# Binder edits against a Nudix hydrolase domain-containing protein

The target is a Nudix hydrolase domain-containing protein.

Target sequence: MAGRPTCREHKLVADVAVLSRGRVLLVRYEDVSGYDGQRGWFLPDDYLKPGEHPDDAAGRILEEQVGRVREAPKLGFIESFGGDGDPWHLIFHYLVRPRRALVPRPNGNVAAAEWFSLRRLPPRDELAHHGWAADALARLLRRSR

Starting minibinder sequence: MKKIRKYLDADKPTSREEAVEAAHDAFSMILKHSDDLEYILNLIEATADSIVENLREEGRKID

Backbone model:
């Protein structure tokens, strides 16, 4: 196959499911221009920086958006999609289970950070990207049971 | 070309070779369309290394 996509860049993203005591941490962003204009609750996520290892991106996301987490986030799965003129996406979905009580410290572009019961996640219309966080969590947690 | 969605579960590979092949498959369309091939190839290797390291930490036998 020859040719280049018509899009300007591929989207390389990491997100992190922070899990504690049957709950997951979700965030809201103040400026959503970097998040396709999507509003609602997200798993903490960001684009990879040029040359950044995905594991390092996951750690950076925790440090910048969540707070001090002693455990290293672990890659759970990769989601890859695109084609037909749409930009290619690689989404590295990470999971971390802090052992110590974690009080989120939103800063920068994080407007809110809250713990939600995995049994009572927000409705899909309150989750960014029509419930993408819930879909990612379902896949991440399928193996841990 | 049609739209494509693929998943790579990090606990699925049973060897480093399988991890590399799975990452290459997941990255295949980006690899074909990227202007920075060296970066994407390095990302494939980094992803495979991360998968293998995590599985070994869990006690899985990975060569």
């Amino acid at each position: 196959m020859a040719g280049r996509p018509t899009c300007r860049e591929h989207k390389l993203v990491a997100d992190v499911a922070v899990l504690s005591r049957g709950r997951v941490l979700l965030v809201r962003y103040e400026d959503v221009s970097g998040y396709d204009g999507q509003r609602g609750w997200f798993l903490p996520d960001d684009y990879l920086k040029p040359g950044e290892h995905p594991d390092d991106a996951a750690g950076r996301i925790l440090e910048e958006q969540v707070g001090r987490v002693r455990e290293a986030p672990k890659l759970g799965f990769i989601e890859s999609f695109g084609g037909d003129g749409d930009p290619w996406h690689l989404i590295f979905h990470y999971l971390v289970r802090p052992r110590r009580a974690l009080v989120p410290r939103p800063n920068g572009n994080v407007a809110a950070a809250e713990w939600f019961s995995l049994r009572r996640l927000p409705p899909r219309d309150e989750l960014a990207h029509h419930g993408w966080a819930a879909d990612a969590l379902a896949r991440l947690l399928r193996r841990s049971r | 070309m049609k739209k494509i969605r693929k998943y790579l579960d990090a606990d699925k590979p049973t060897s480093r070779e399988e991890a590399v092949e799975a990452a290459h498959d997941a990255f295949s369309m980006i690899l074909k369309h990227s202007d920075d091939l060296e970066y994407i190839l390095n990302l494939i290797e980094a992803t495979a290394d991360s998968i293998v390291e995590n599985l070994r930490e869990e006690g899985r036998k990975i060569d």

Every structure here is computed, and every verdict on binding comes from a predicted interface rather than a measurement.

## Glutamate in place of Lys32, aspartate in place of Ser50

Once Glu32 and Asp50 are introduced, the binder is predicted to bind far more weakly than the starting design, which remains the incumbent. No reliable pose emerges. Binder Lys32 has no lasting target contact, whereas Ser50 hydrogen-bonds to target Asp55. Aspartate there would confront a like charge, a plausible cause, though neither edit is tested alone.

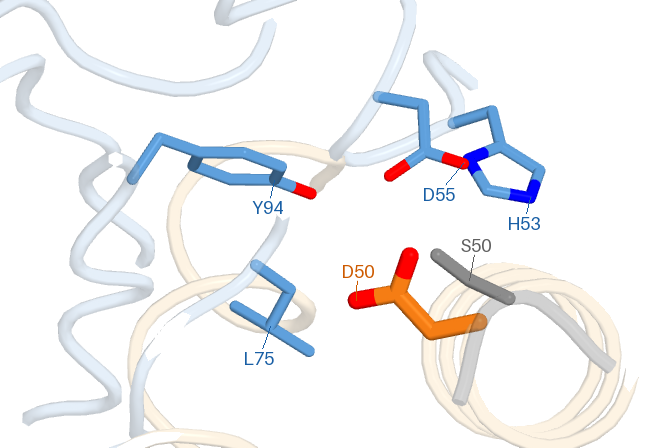
Aspartate in place of Ser50, overlaid on the earlier pose near target His53 and Asp55, with the old side chain gray, the new one orange and target residues blue. Here and below, any dashes link polar atoms that lie close in one sampled model; the discussion ignores those that don't recur across predictions.

## Phenylalanine in place of Lys3, glutamate in place of Ile4

When Phe3 and Glu4 are modeled, the complex is stabilized, and this variant becomes the incumbent. Binder Lys3 lies against target Asp84 and forms a salt bridge with Asp86. The phenyl ring instead spreads across target Phe81, Gly82, Gly83 and Asp86, where the glycines leave backbone accessible to a flat side chain.

Binder Glu4 keeps the backbone hydrogen bond to target Gly82 but loses isoleucine's contact with Trp88, which binder His33 now meets in place of Ile30. The credit belongs to the pair of edits.

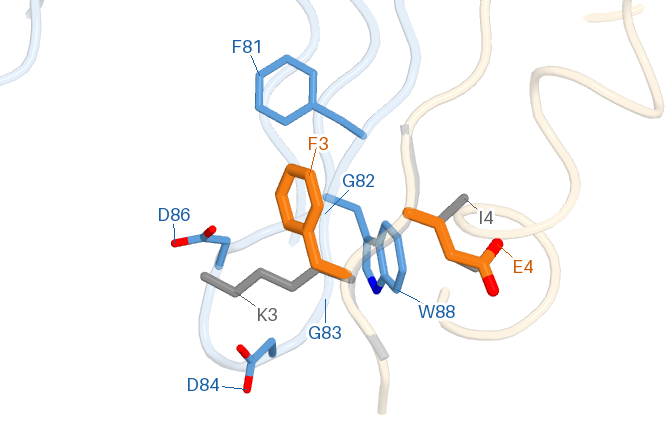
Phenylalanine in place of Lys3 and glutamate in place of Ile4, with target Phe81 through Asp84, Asp86 and Trp88.

## Asparagine in place of Ala10, leucine in place of Ala26

Against the target, the form with Asn10 and Leu26 is predicted to perform far worse than the incumbent and has no dependable pose. Binder Ala10 nestles against target Leu75 and Gly76, bonding to the Gly76 backbone, while the backbone of binder Ala26 bonds to target Ser80. Such close approaches may leave no room for larger side chains.

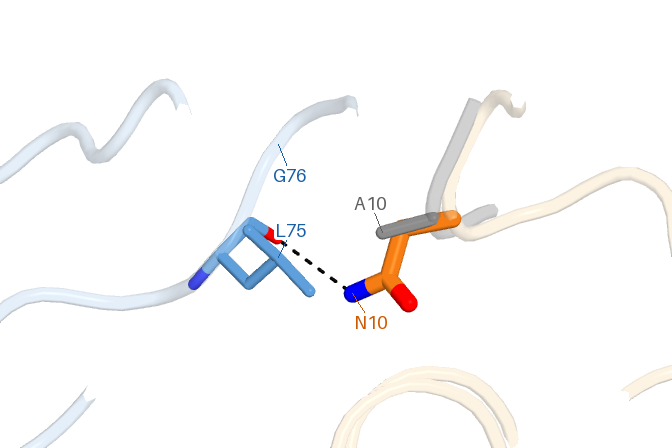
Asparagine in place of Ala10, with target Leu75 and Gly76.

## Proline in place of Glu4, tryptophan in place of Leu8

The mutant with Pro4 and Trp8 looks like a step backward in the prediction. Both positions lie in the binder's strand. Proline has no amide hydrogen to donate, and the backbone bond to target Gly82 disappears. Binder Trp8 retains leucine's backbone bond and contact with target Ile78 and also reaches Ser80, but binder Ala26 loses its bond to that serine. Either edit could be responsible.

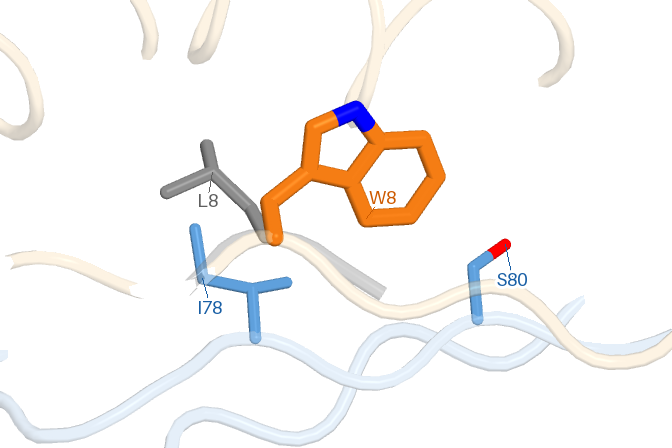
Tryptophan in place of Leu8, with target Ile78 and Ser80.

## Threonine in place of Phe3, tyrosine in place of Glu58

Evaluated with Thr3 and Tyr58, the binder is expected to bind much more weakly than the incumbent. The small threonine covers only Gly82 of the target patch beneath Phe3. In the binder's second helix, Tyr58 gives up glutamate's salt bridge to target Arg143 and finds no substitute. The two losses cannot be weighed separately.

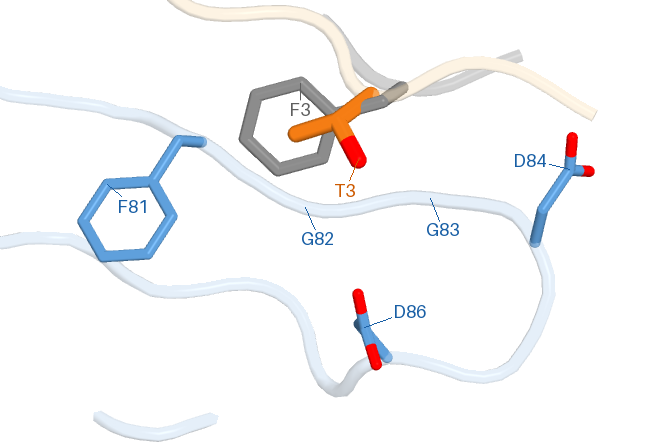
Threonine in place of Phe3, with target Phe81 through Asp84 and Asp86.

## Asparagine in place of Asp35

In the Asn35 variant, the predicted interaction is preserved, and the incumbent stays. This binder loop position goes from having no stable contact to grazing target Glu9, so its charge seems unimportant. The bridge from binder Glu58 to target Arg143 also vanishes, which suggests that it is dispensable.

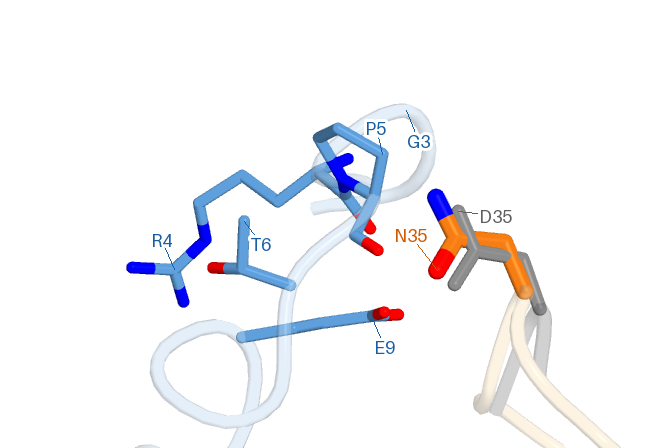
Asparagine in place of Asp35, with target Arg4, Pro5, Thr6 and Glu9.

## Phenylalanine in place of His33, lysine in place of Glu58

With Phe33 and Lys58 introduced, the design becomes a far weaker binder in the model. Binder His33 both touches and hydrogen-bonds to target Trp88; phenylalanine lacks the ring nitrogens for that bond and merely brushes target His10. Binder Lys58 cannot pair with target Arg143, and binder Glu4 loses its bond to target Gly82. The blame remains undivided.

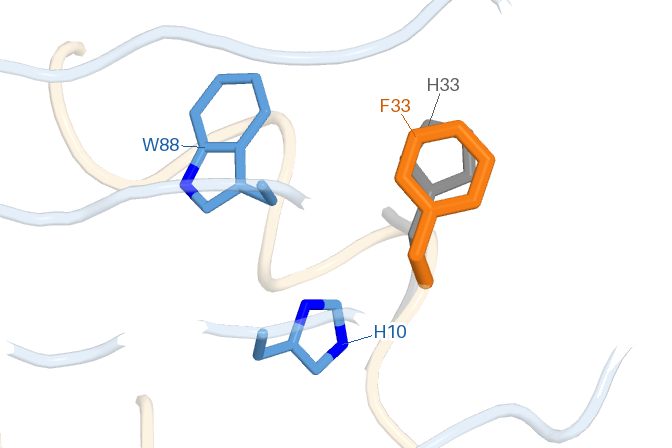
Phenylalanine in place of His33, with target His10 and Trp88.

## Alanine in place of Leu43

When Ala43 is modeled, the complex is severely destabilized and no trustworthy pose remains. Leu43 projects from the binder's second helix onto target Pro54 and Phe92. A methyl group probably cannot fill that nonpolar space, and because the edit stands alone, it marks the leucine as a likely anchor.

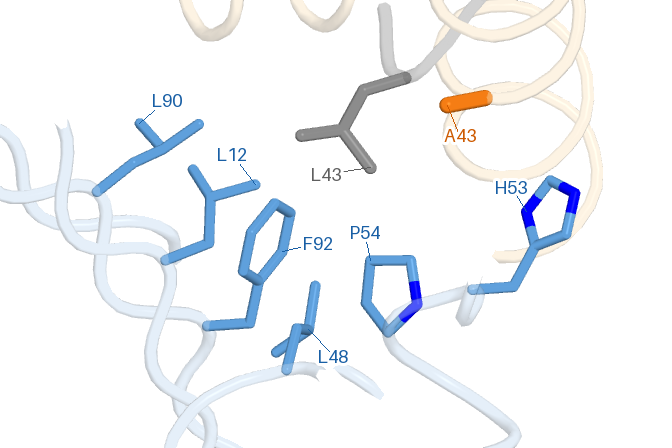
Alanine in place of Leu43, with target Leu12, Pro54, Leu90 and Phe92.

## Valine in place of Glu57, lysine in place of Glu58

The form with Val57 and Lys58 performs far worse than the incumbent in the prediction. The binder's glutamates form salt bridges with target Lys74 and Arg143, respectively, and neither replacement holds a contact. Removing two negative charges and adding a positive one plausibly suits these basic partners poorly.

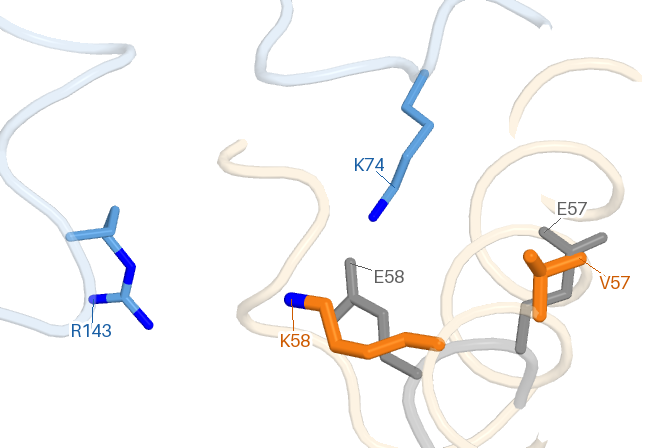
Valine in place of Glu57 and lysine in place of Glu58, with target Lys74 and Arg143.

## Tyrosine in place of Phe27, glutamate in place of Asp35

As computed, the mutant with Tyr27 and Glu35 looks like a long step backward. Phe27, in the binder's first helix, rests on target Ile78, Leu90 and Phe92; tyrosine loses Ile78. Binder position 35 stays out of contact. A hydroxyl in nonpolar surroundings is therefore the likelier culprit, though it is not isolated.

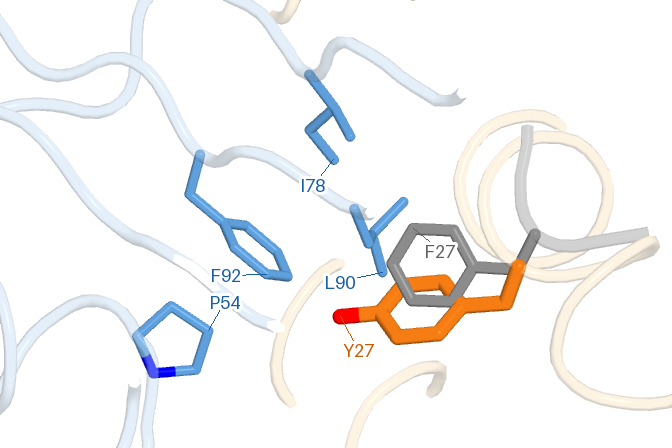
Tyrosine in place of Phe27, with target Pro54, Ile78, Leu90 and Phe92.

## Glycine in place of Met29

Evaluated with Gly29, the binder is predicted to bind more strongly, and it becomes the incumbent, keeping Phe3 and Glu4. Binder Met29 leans on target Trp88, which glycine scarcely reaches, but binder Glu4 and Ile30 now gain contact with that ring. Glycine usually costs a helix stability; here, clearing the side chain may let the tryptophan settle among its other partners.

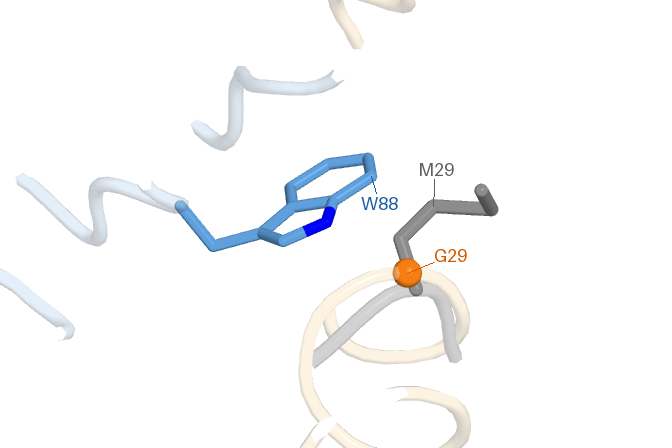
Glycine in place of Met29, with target Trp88.

## Aspartate in place of Gly29

In the Asp29 variant, the modeled interaction is weakened. A binder side chain again presses on target Trp88, while binder Glu4 loses both that ring and its bond to target Gly82. Since methionine and aspartate both trail glycine, free space seems more valuable here than direct contact.

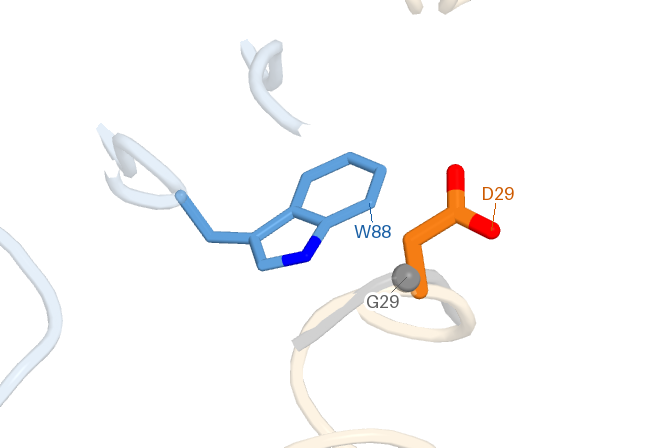
Aspartate in place of Gly29, with target Trp88.

## Alanine in place of Ile30

Once Ala30 is introduced, the binder is predicted to be neither tighter nor weaker, so Ile30 stays. Alanine still meets target His10, Trp88 and Leu90, and adds a hydrogen bond from its backbone to His10. Binder Leu43 gains target Leu12, while binder Glu53 comes near the like-charged target Asp55. Isoleucine's bulk appears unnecessary.

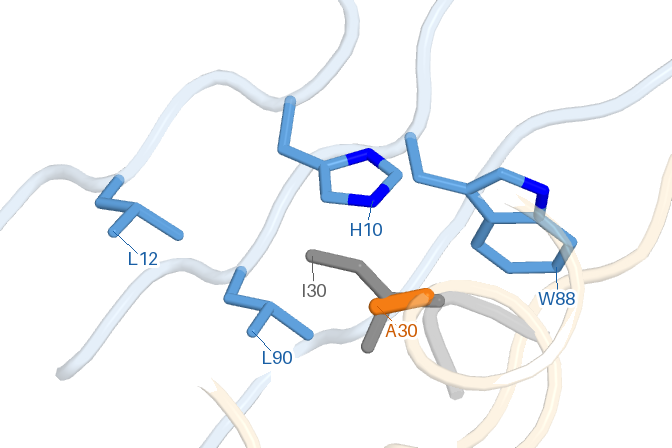
Alanine in place of Ile30, with target His10, Leu12, Trp88 and Leu90.

## Phenylalanine in place of Leu8

When Phe8 is modeled, the complex is strongly destabilized. The backbone bond to target Ile78 survives, but leucine's side-chain contact does not. Along the binder, Phe3 leaves target Phe81 and Gly82, and Glu4 loses its Gly82 bond. The Trp8 variant shows the same distant losses, so a bulky ring may unsettle the strand pairing.

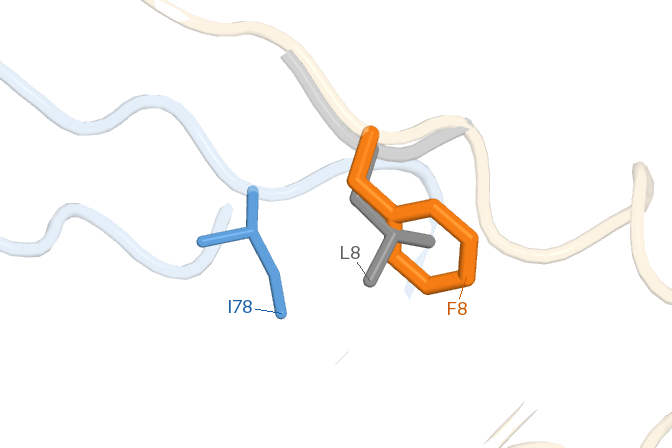
Phenylalanine in place of Leu8, with target Ile78.

## Phenylalanine in place of Ile51, arginine in place of Asn54

Against the target, the form with Phe51 and Arg54 is expected to perform far worse than the incumbent. Binder Ile51 only skims target Leu75, whereas phenylalanine engages Leu75 and Ile78. Binder Arg54 trades asparagine's contact with target Lys74 for a bond to the Leu75 backbone.

However, binder Leu8 loses its packing against target Ile78, and binder Glu4 loses target Gly82 and Trp88. The new helix contacts may come at the strand's expense.

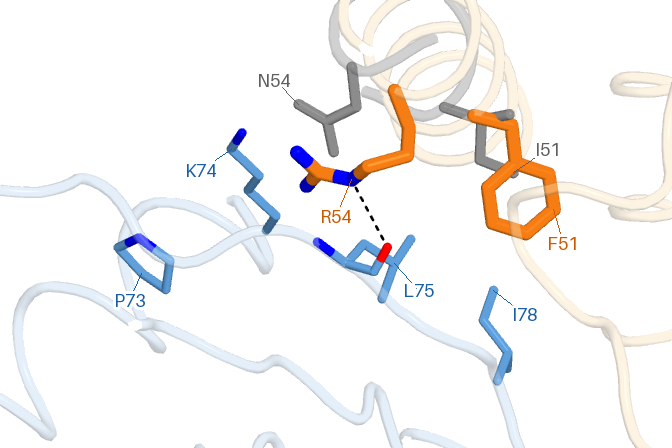
Phenylalanine in place of Ile51 and arginine in place of Asn54, with target Lys74, Leu75 and Ile78.

## Methionine in place of Glu4, glutamate in place of Asn54

The mutant with Met4 and Glu54 looks like a major predicted setback. Binder Met4 keeps glutamate's contacts with target Gly82 and Trp88. Binder Glu54 retains target Lys74 and bonds to the Leu75 backbone, but brings negative charge near target Asp55. Binder Ala46 and Thr47 also lose target His53 and Ile78, respectively. Repulsion may shift the helix, although methionine is not cleared.

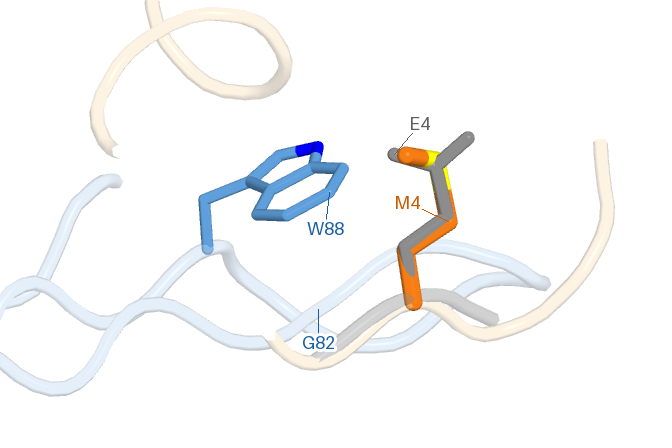
Methionine in place of Glu4, with target Gly82 and Trp88.

## Leucine in place of Asp9

Evaluated with Leu9, the binder is predicted to bind far more weakly than the incumbent. The binder's strand exchanges a salt bridge with target Arg139 for nonpolar contact with Phe77. Binder Glu4 also loses target Gly82 and Trp88, and binder Thr47 loses target Ile78. The charge pair probably helps hold the strand in position.

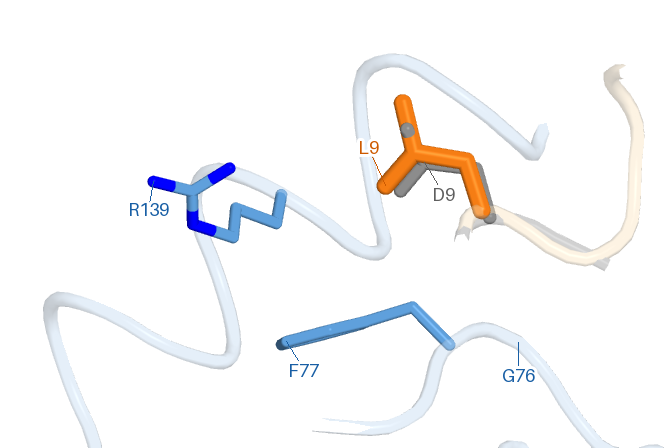
Leucine in place of Asp9, with target Gly76, Phe77 and Arg139.

## Threonine in place of Ser34

In the Thr34 variant, the computed interaction is preserved, and the edit is not carried forward. Both side chains only graze target His10 from the binder's loop. The backbone of binder His33 loses its bond to that histidine without evident cost.

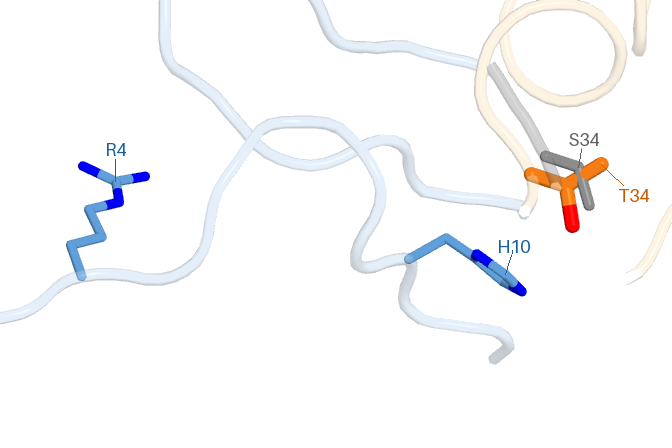
Threonine in place of Ser34, with target Arg4 and His10.

## What the target wants from a binder

The best design carries phenylalanine in place of Lys3, glutamate in place of Ile4 and glycine in place of Met29. Its modeled interface is confident, and it is predicted to bind far better than the starting design.

Final sequence: MKFERKYLDADKPTSREEAVEAAHDAFSGILKHSDDLEYILNLIEATADSIVENLREEGRKID

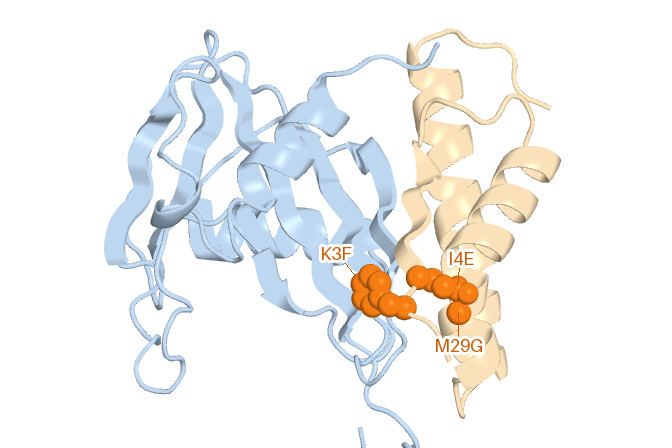
The whole final complex, with the target pale blue, the binder pale orange and the side chains that differ from the start as orange spheres.

The predictions favor an intact backbone pairing, in which binder residues 4, 6, 8 and 10 bond to target Gly82, Ser80, Ile78 and Gly76. Single edits support leucine over an aromatic ring at binder position 8, and aspartate at 9, facing target Arg139. Paired edits suggest a flat ring at binder position 3, no proline at 4, and small residues at 10 and 26.

On the helices, the predictions favor binder Leu43 against target Pro54 and Phe92, and no side chain at binder position 29, beside target Trp88. Less directly, they support binder Phe27 on the nonpolar patch, hydrogen-bonding His33 at target Trp88, and acidic Glu57 opposite target Lys74. Binder positions 30, 34 and 35 tolerate alanine, threonine and asparagine, respectively.

The models argue against acids at binder positions 50 and 54, near target Asp55, though each is tested only in a pair. They also disfavor edits that win a local contact while loosening the strand: every variant that loses the backbone bond to target Gly82 is predicted to bind more weakly.